The target is a phage tail assembly protein from Desulfovibrionaceae.

Target sequence: MEKKQVKLLEPIIVGGEELTEITIRRSTVGDEEDAMEMAIRLKRPKNSVTVEVCMFSKLTRLPYDAIRSLYGPDYTALREALNELNAPEGEDPTMTPETDGMPERSLED

Starting minibinder: GLSFEERMEASFRTRFRLIRNYLKAVERSEGERPLSEADYAEMERRVRAVHEELYRKGVYGFSLFIPVLSHAQRLAARIRRR

Predicted complex (target, then binder):
Amino acid sequence: MEKKQVKLLEPIIVGGEELTEITIRRSTVGDEEDAMEMAIRLKRPKNSVTVEVCMFSKLTRLPYDAIRSLYGPDYTALREALNELNAPEGEDPTMTPETDGMPERSLED
Amino acid sequence: GLSFEERMEASFRTRFRLIRNYLKAVERSEGERPLSEADYAEMERRVRAVHEELYRKGVYGFSLFIPVLSHAQRLAARIRRR
């Protein structure tokens, strides 16, 4: 999966248009480097949240300020979507209770 | 195929390399005192625990990088105050 759509609980306005959904793509190491460089250019390199907003701006192709304007739960949903996109193939969370995929994974030789 | 432990270690090595490079860039940009090799070794040990906790909870890639970076930056500030 290379991208995901995130439905917004609170729409945002971008370029005079109301957006009710955001598309975010999978990130690469190069994107991480670019987001860090952007945070330096914004003169907030010691604020890790700034690096995160820079990344989301890059991966969604939305303005930095638009990402900053997201309702908190929508921002969290965006973060969760990216984690799912970047999950290594075959990885399951070990915190998933007793029945979810765990038995089969535990049976690996 | 890599074991879970091997994938976790590979993830950490990738993330810490990025963090170290970023912290060095920030040092140059902000004019901050460079951290020593010993300082980075101390930082590595401490941030590995945070990385491992998150990785075991199913947090990967960039989503993992941010809290680990945040912790590393707080440690760097603390080390510089010594």

All structures here are predicted, and every verdict on binding is computed from their interfaces rather than measured.

## Candidate 1: Leu69

With phenylalanine in place of Leu69, the binder is less likely to bind, by the model, than the starting design, which remains the template. The leucine, in helix 3, only grazes the target's Ser48 and Val51, whereas the ring presses against both and reaches Met36. However, the binder moves, and its Gly58 loses a backbone hydrogen bond to target Asn83. The added packing may not repay that displacement.

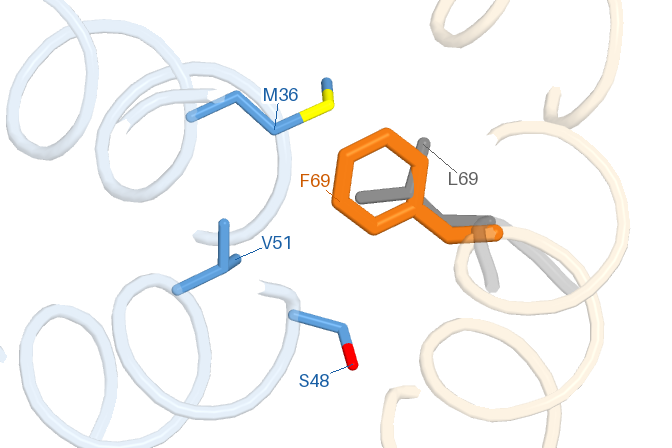
Phenylalanine (orange) in place of Leu69 (gray), with the target's Met36, Ser48 and Val51 in blue. Only one of the repeated predictions is pictured each time, with dashes for its possible hydrogen bonds; a bond that most other predictions lack is treated as absent in the text.

## Candidate 2: Arg56

Methionine in place of Arg56 leaves the modelled likelihood of binding about the same. This helix 2 arginine just brushes the target's Pro93 and Thr94, and methionine finds no lasting partner, so there was probably little to lose.

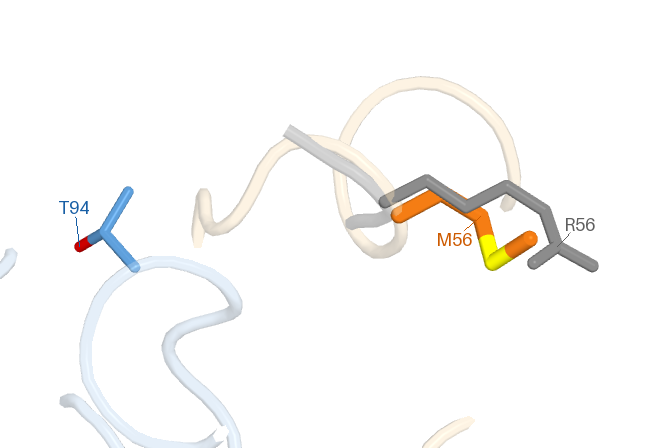
Methionine in place of Arg56, with target Thr94.

## Candidate 3: Leu69

Isoleucine in place of Leu69 is about as likely to bind as the template, by the model. A faint contact with target Ser48 survives. Taken with the phenylalanine result, this suggests that the site accepts a reshaped side chain more readily than a larger one.

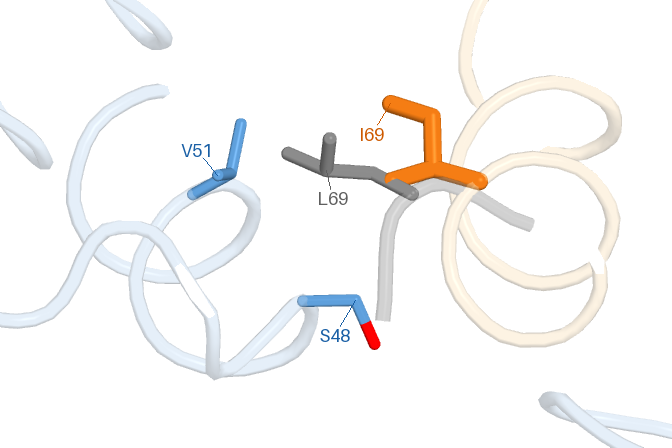
Isoleucine in place of Leu69, beside the target's Ser48 and Val51.

## Candidate 4: Phe65

Tryptophan in place of Phe65 makes no real difference to predicted binding. Either ring, projecting from helix 3, rests against target Met36. The binder settles differently, but the larger ring gains no new partner.

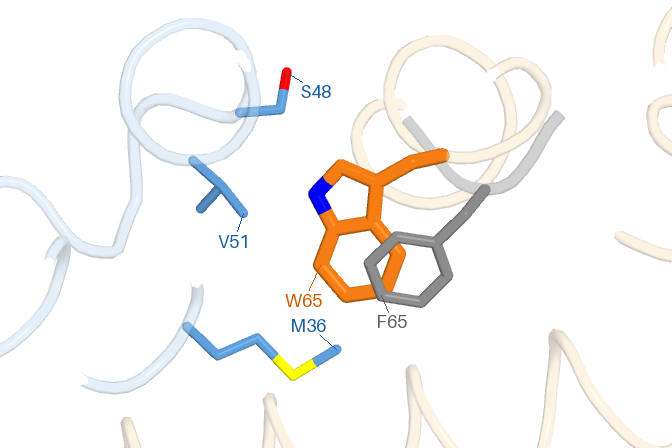
Tryptophan in place of Phe65, with the target's Met36, Ser48 and Val51.

## Candidate 5: Lys57

With leucine in place of Lys57, the model finds binding about equally likely. This helix 2 position loses its contact with target Met95, and the repositioned binder gives up the Phe4 packing and Arg7 salt bridge at target Glu91. A new hydrogen bond from binder Ser63 to the backbone of target Arg79 may compensate.

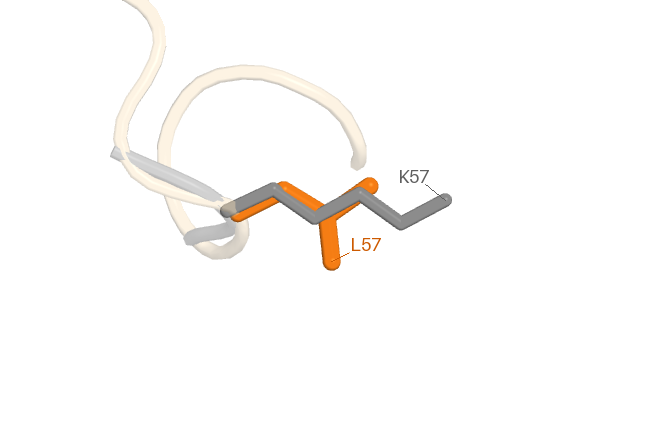
Leucine in place of Lys57, with the old binder overlaid on the new pose and no target residue near enough to draw.

## Candidate 6: Glu53

Arginine in place of Glu53 makes the design more likely to bind, by the model, and this becomes the template. The glutamate in helix 2 has no persistent contact with the target, while arginine forms a hydrogen bond to target Ser106. Its long side chain, tipped with hydrogen bond donors, plausibly spans a gap that glutamate cannot, though the reversal of charge could also contribute.

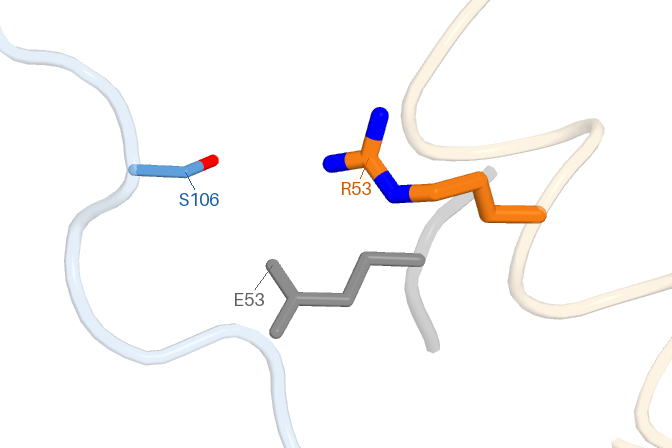
Arginine in place of Glu53, with target Ser106.

## Candidate 7: Arg15

Histidine in place of Arg15 lowers the predicted chance of binding relative to the new template. From helix 1, the arginine makes a salt bridge with target Glu32. Histidine, shorter and mostly uncharged at neutral pH, hardly reaches that residue, so the lost ion pair is the likely cost.

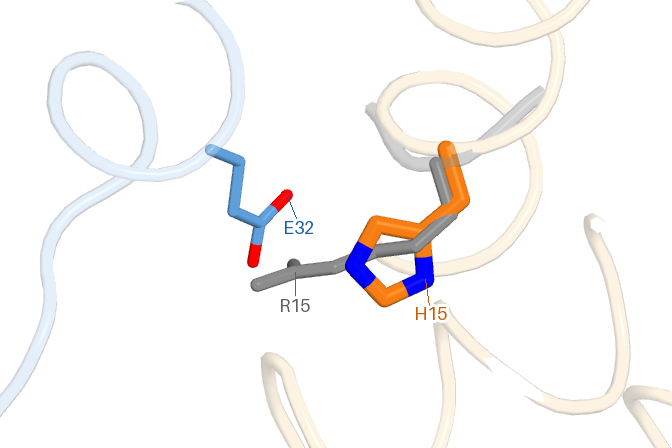
Histidine in place of Arg15, with target Glu32.

## Candidate 8: Ala25

Leucine in place of Ala25 gives a design that the model considers less likely to bind. Both side chains sit against target Ile40 from helix 1. A larger hydrophobic group might seem a natural partner for isoleucine, but it adds no contact, and the contacts do not explain the decline.

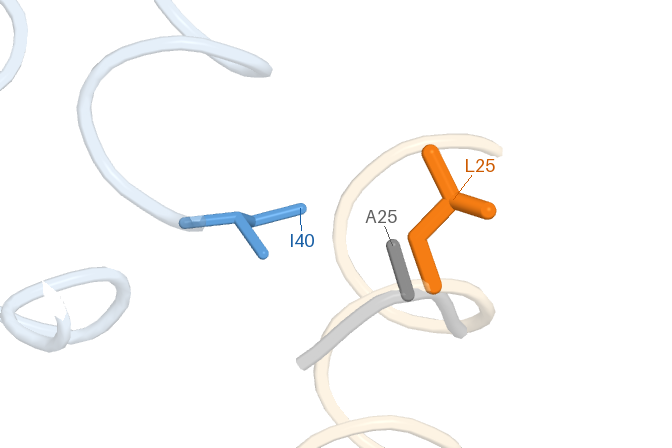
Leucine in place of Ala25, next to target Ile40.

## Candidate 9: Gly58

With histidine in place of Gly58, binding is predicted to be less likely. The backbone hydrogen bond to target Asn83 persists, and binder Phe65 even gains contact with target Glu32, so no lost interaction accounts for this. One possibility is that the loop between helices 2 and 3 prefers backbone angles most easily adopted by glycine.

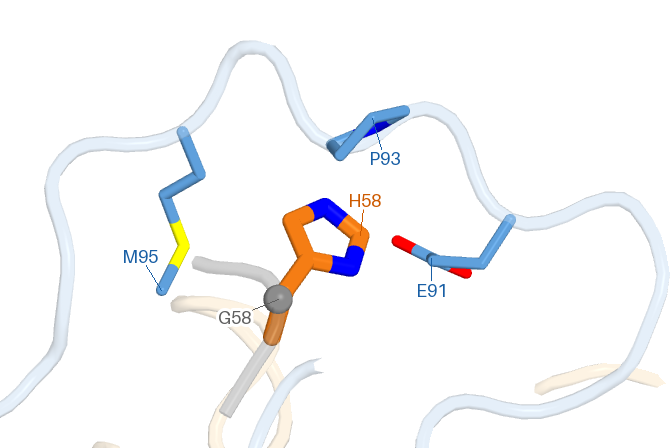
Histidine in place of Gly58, with the target's Glu91, Pro93 and Met95.

## Candidate 10: Phe62

Tryptophan in place of Phe62 is far less likely to bind, by the model. The phenylalanine in helix 3 nestles among the target's Glu32, Val51, Glu52, Met55 and Leu82. Tryptophan meets the same residues, but the binder is displaced and its Leu69 comes away from target Ser48. The pocket seems too tight to take the larger ring without disturbing the surrounding fit.

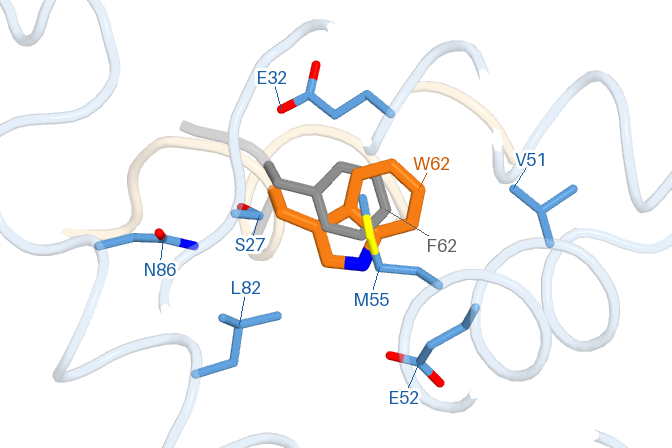
Tryptophan in place of Phe62, with the old binder overlaid on the new pose, amid target residues including Glu32, Val51, Glu52, Met55 and Leu82.

## Candidate 11: His71

Putting leucine in place of His71 reduces the modelled likelihood of binding. The histidine in helix 3 lies against target Leu107, a contact that leucine fails to keep despite being hydrophobic. The binder also moves, separating its Leu69 from target Ser48, and either loss could matter.

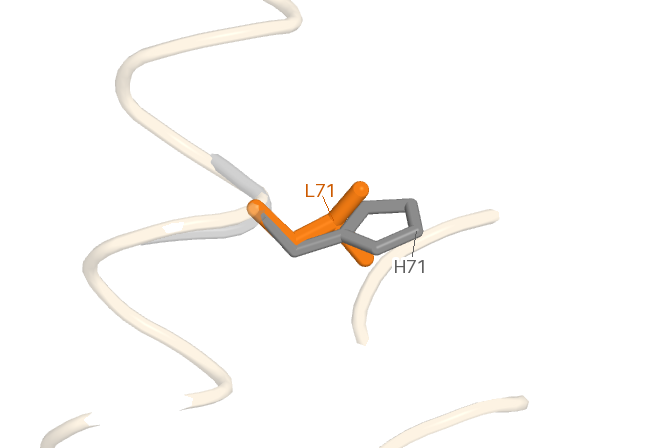
Leucine in place of His71, with the old binder superimposed on the new pose and no target residue close enough to show.

## Candidate 12: Phe65

Leucine in place of Phe65 is more likely to bind, by the model, and the mutation joins Arg53 in the template. Leucine keeps the contact with target Met36 and adds one with target Glu32. Elsewhere, binder Val26 now meets target Ile40, and the binder's own Glu32 leans against target Lys46. Since tryptophan was neutral here, extra bulk appears tolerable but unhelpful, while a smaller, branched side chain may let the surfaces close more snugly.

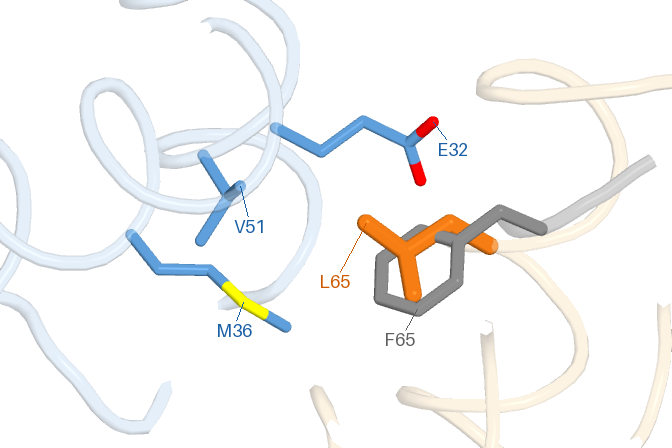
Leucine in place of Phe65, with the target's Glu32, Met36 and Val51.

## Candidate 13: Lys57

Glutamate in place of Lys57 leaves predicted binding essentially level with the updated template. A glancing contact with target Met95 disappears, as does the packing of binder Glu32 against target Lys46. With both leucine and glutamate tolerated, the positive charge at position 57 seems unimportant.

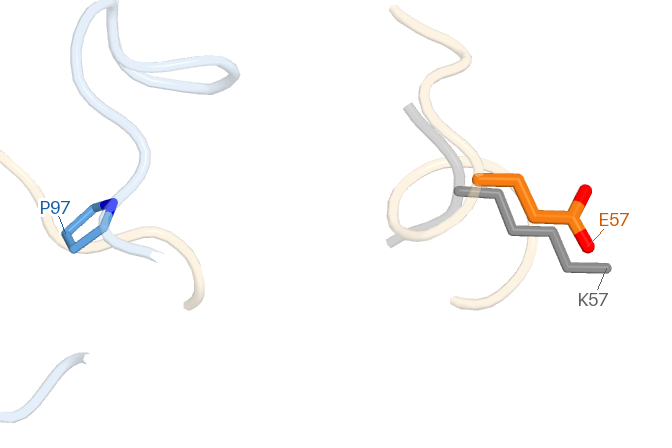
Glutamate in place of Lys57, with target Pro97.

## Candidate 14: Ile19

With tryptophan in place of Ile19, the model rates binding as much less likely. Either residue only skims target Met36 from helix 1. Farther off, binder Ile66 gains contact with target Ser48, but the binder's Val26 and Glu32 lose their packing against the target's Ile40 and Lys46. The bulky ring may act indirectly, by disturbing how the binder's helices sit together.

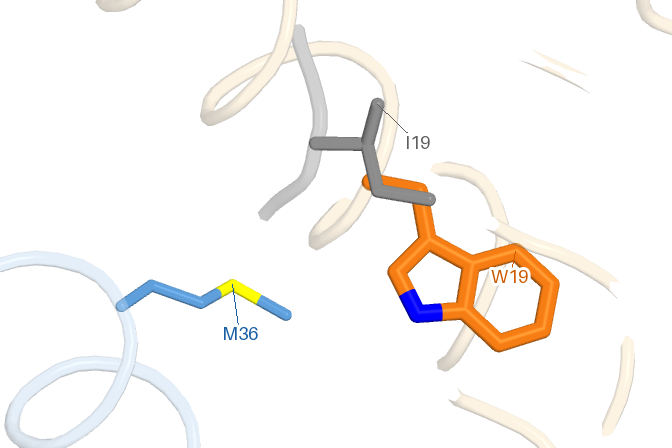
Tryptophan in place of Ile19, near target Met36.

## Candidate 15: Phe62

Alanine in place of Phe62 is, by the model, about as likely to bind as the template. Of the target's pocket residues, alanine keeps only Glu32 and Met55. Meanwhile the binder's Tyr60, Ile66 and Leu69 pick up the target's Asn86, Ser48 and Val51, respectively, which may offset the missing ring. Underfilling this pocket appears much less costly than overfilling it.

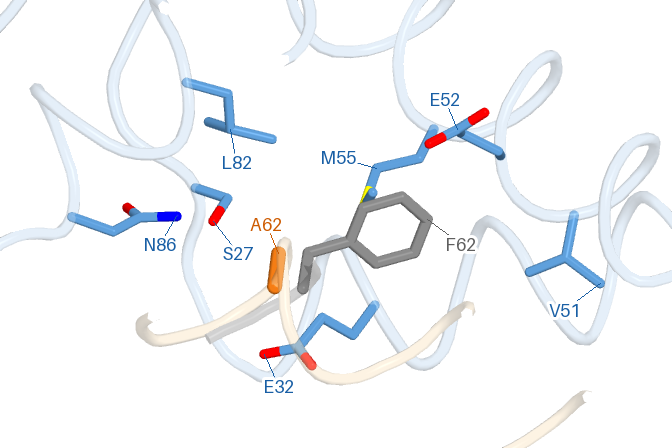
Alanine in place of Phe62, with target residues including Glu32, Val51, Met55 and Asn86.

## Candidate 16: Tyr55

Arginine in place of Tyr55 brings no appreciable change in the computed chance of binding. The tyrosine in helix 2 lightly touches the target's Pro88 and Glu91. With the binder reseated, arginine brushes the target's Pro88 and Leu107, apparently trading one marginal contact for another.

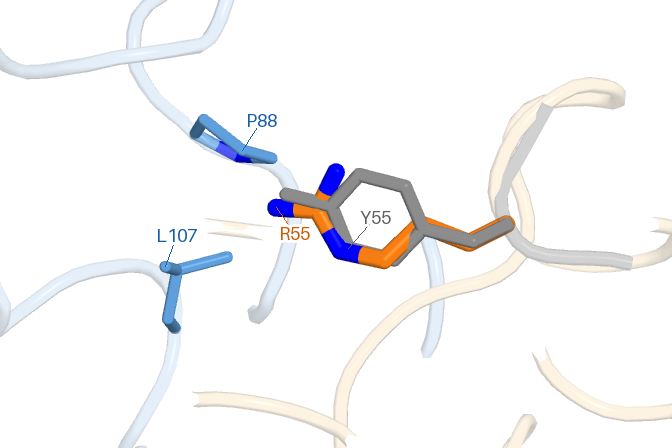
Arginine in place of Tyr55, with the old binder overlaid on the new pose, near the target's Pro88 and Leu107.

## Candidate 17: Ser29

With alanine in place of Ser29, the design is predicted to be no more or less likely to bind. Both small residues in helix 1 make only passing contact with target Ile40. The binder moves and its Glu32 no longer rests against target Lys46, at no evident cost.

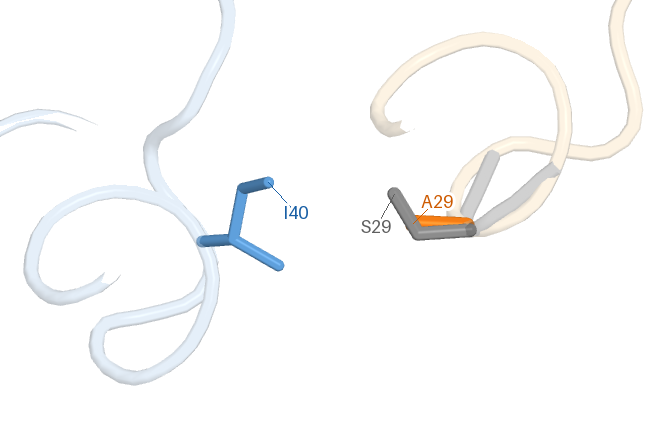
Alanine in place of Ser29, with the old binder superimposed on the new pose, beside target Ile40.

## The resulting design

The best design is candidate 12, which carries forward just two mutations: arginine in place of Glu53 and leucine in place of Phe65. By the model it is far more likely to bind than the starting design, and its interface is predicted with confidence.

Final sequence: GLSFEERMEASFRTRFRLIRNYLKAVERSEGERPLSEADYAEMERRVRAVHERLYRKGVYGFSLLIPVLSHAQRLAARIRRR

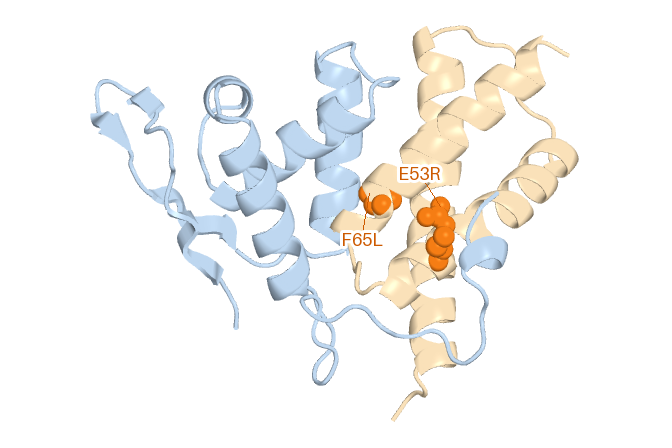
The whole final complex, with the target in pale blue, the binder in pale orange and the mutated side chains, Arg53 and Leu65, as orange spheres.

## What this target wants

The predictions favor a hydrophobic face, built from binder helices 1 and 3, over the target's Val29, Met36, Ile40, Val51 and Met55. The binder's Leu18, Tyr22, Val26, Phe62, Leu65 and Ile66 supply most of it. Moderate size suits the positions tested: leucine does better than either aromatic residue at 65, leucine or isoleucine serves at 69, and 62 accepts phenylalanine or alanine.

Polar contacts surround this face. Arginine is favored at binder position 15, where it pairs with target Glu32, and at 53, although its hydrogen bond to target Ser106 is not among the final design's steady contacts. The backbones of binder Gly58 and Tyr60 hold target Asn83. At untested positions, the binder's Arg7 and Glu32 form salt bridges with the target's Glu91 and Lys46, and its Tyr22 and Gln73 hydrogen bond to the backbone of target Pro45.

Binder positions 29, 55, 56 and 57 are indifferent to the mutations tried. The predictions argue for keeping Gly58 and His71, and against added bulk at 25 and 69. Above all, they disfavor tryptophan at 19 or 62.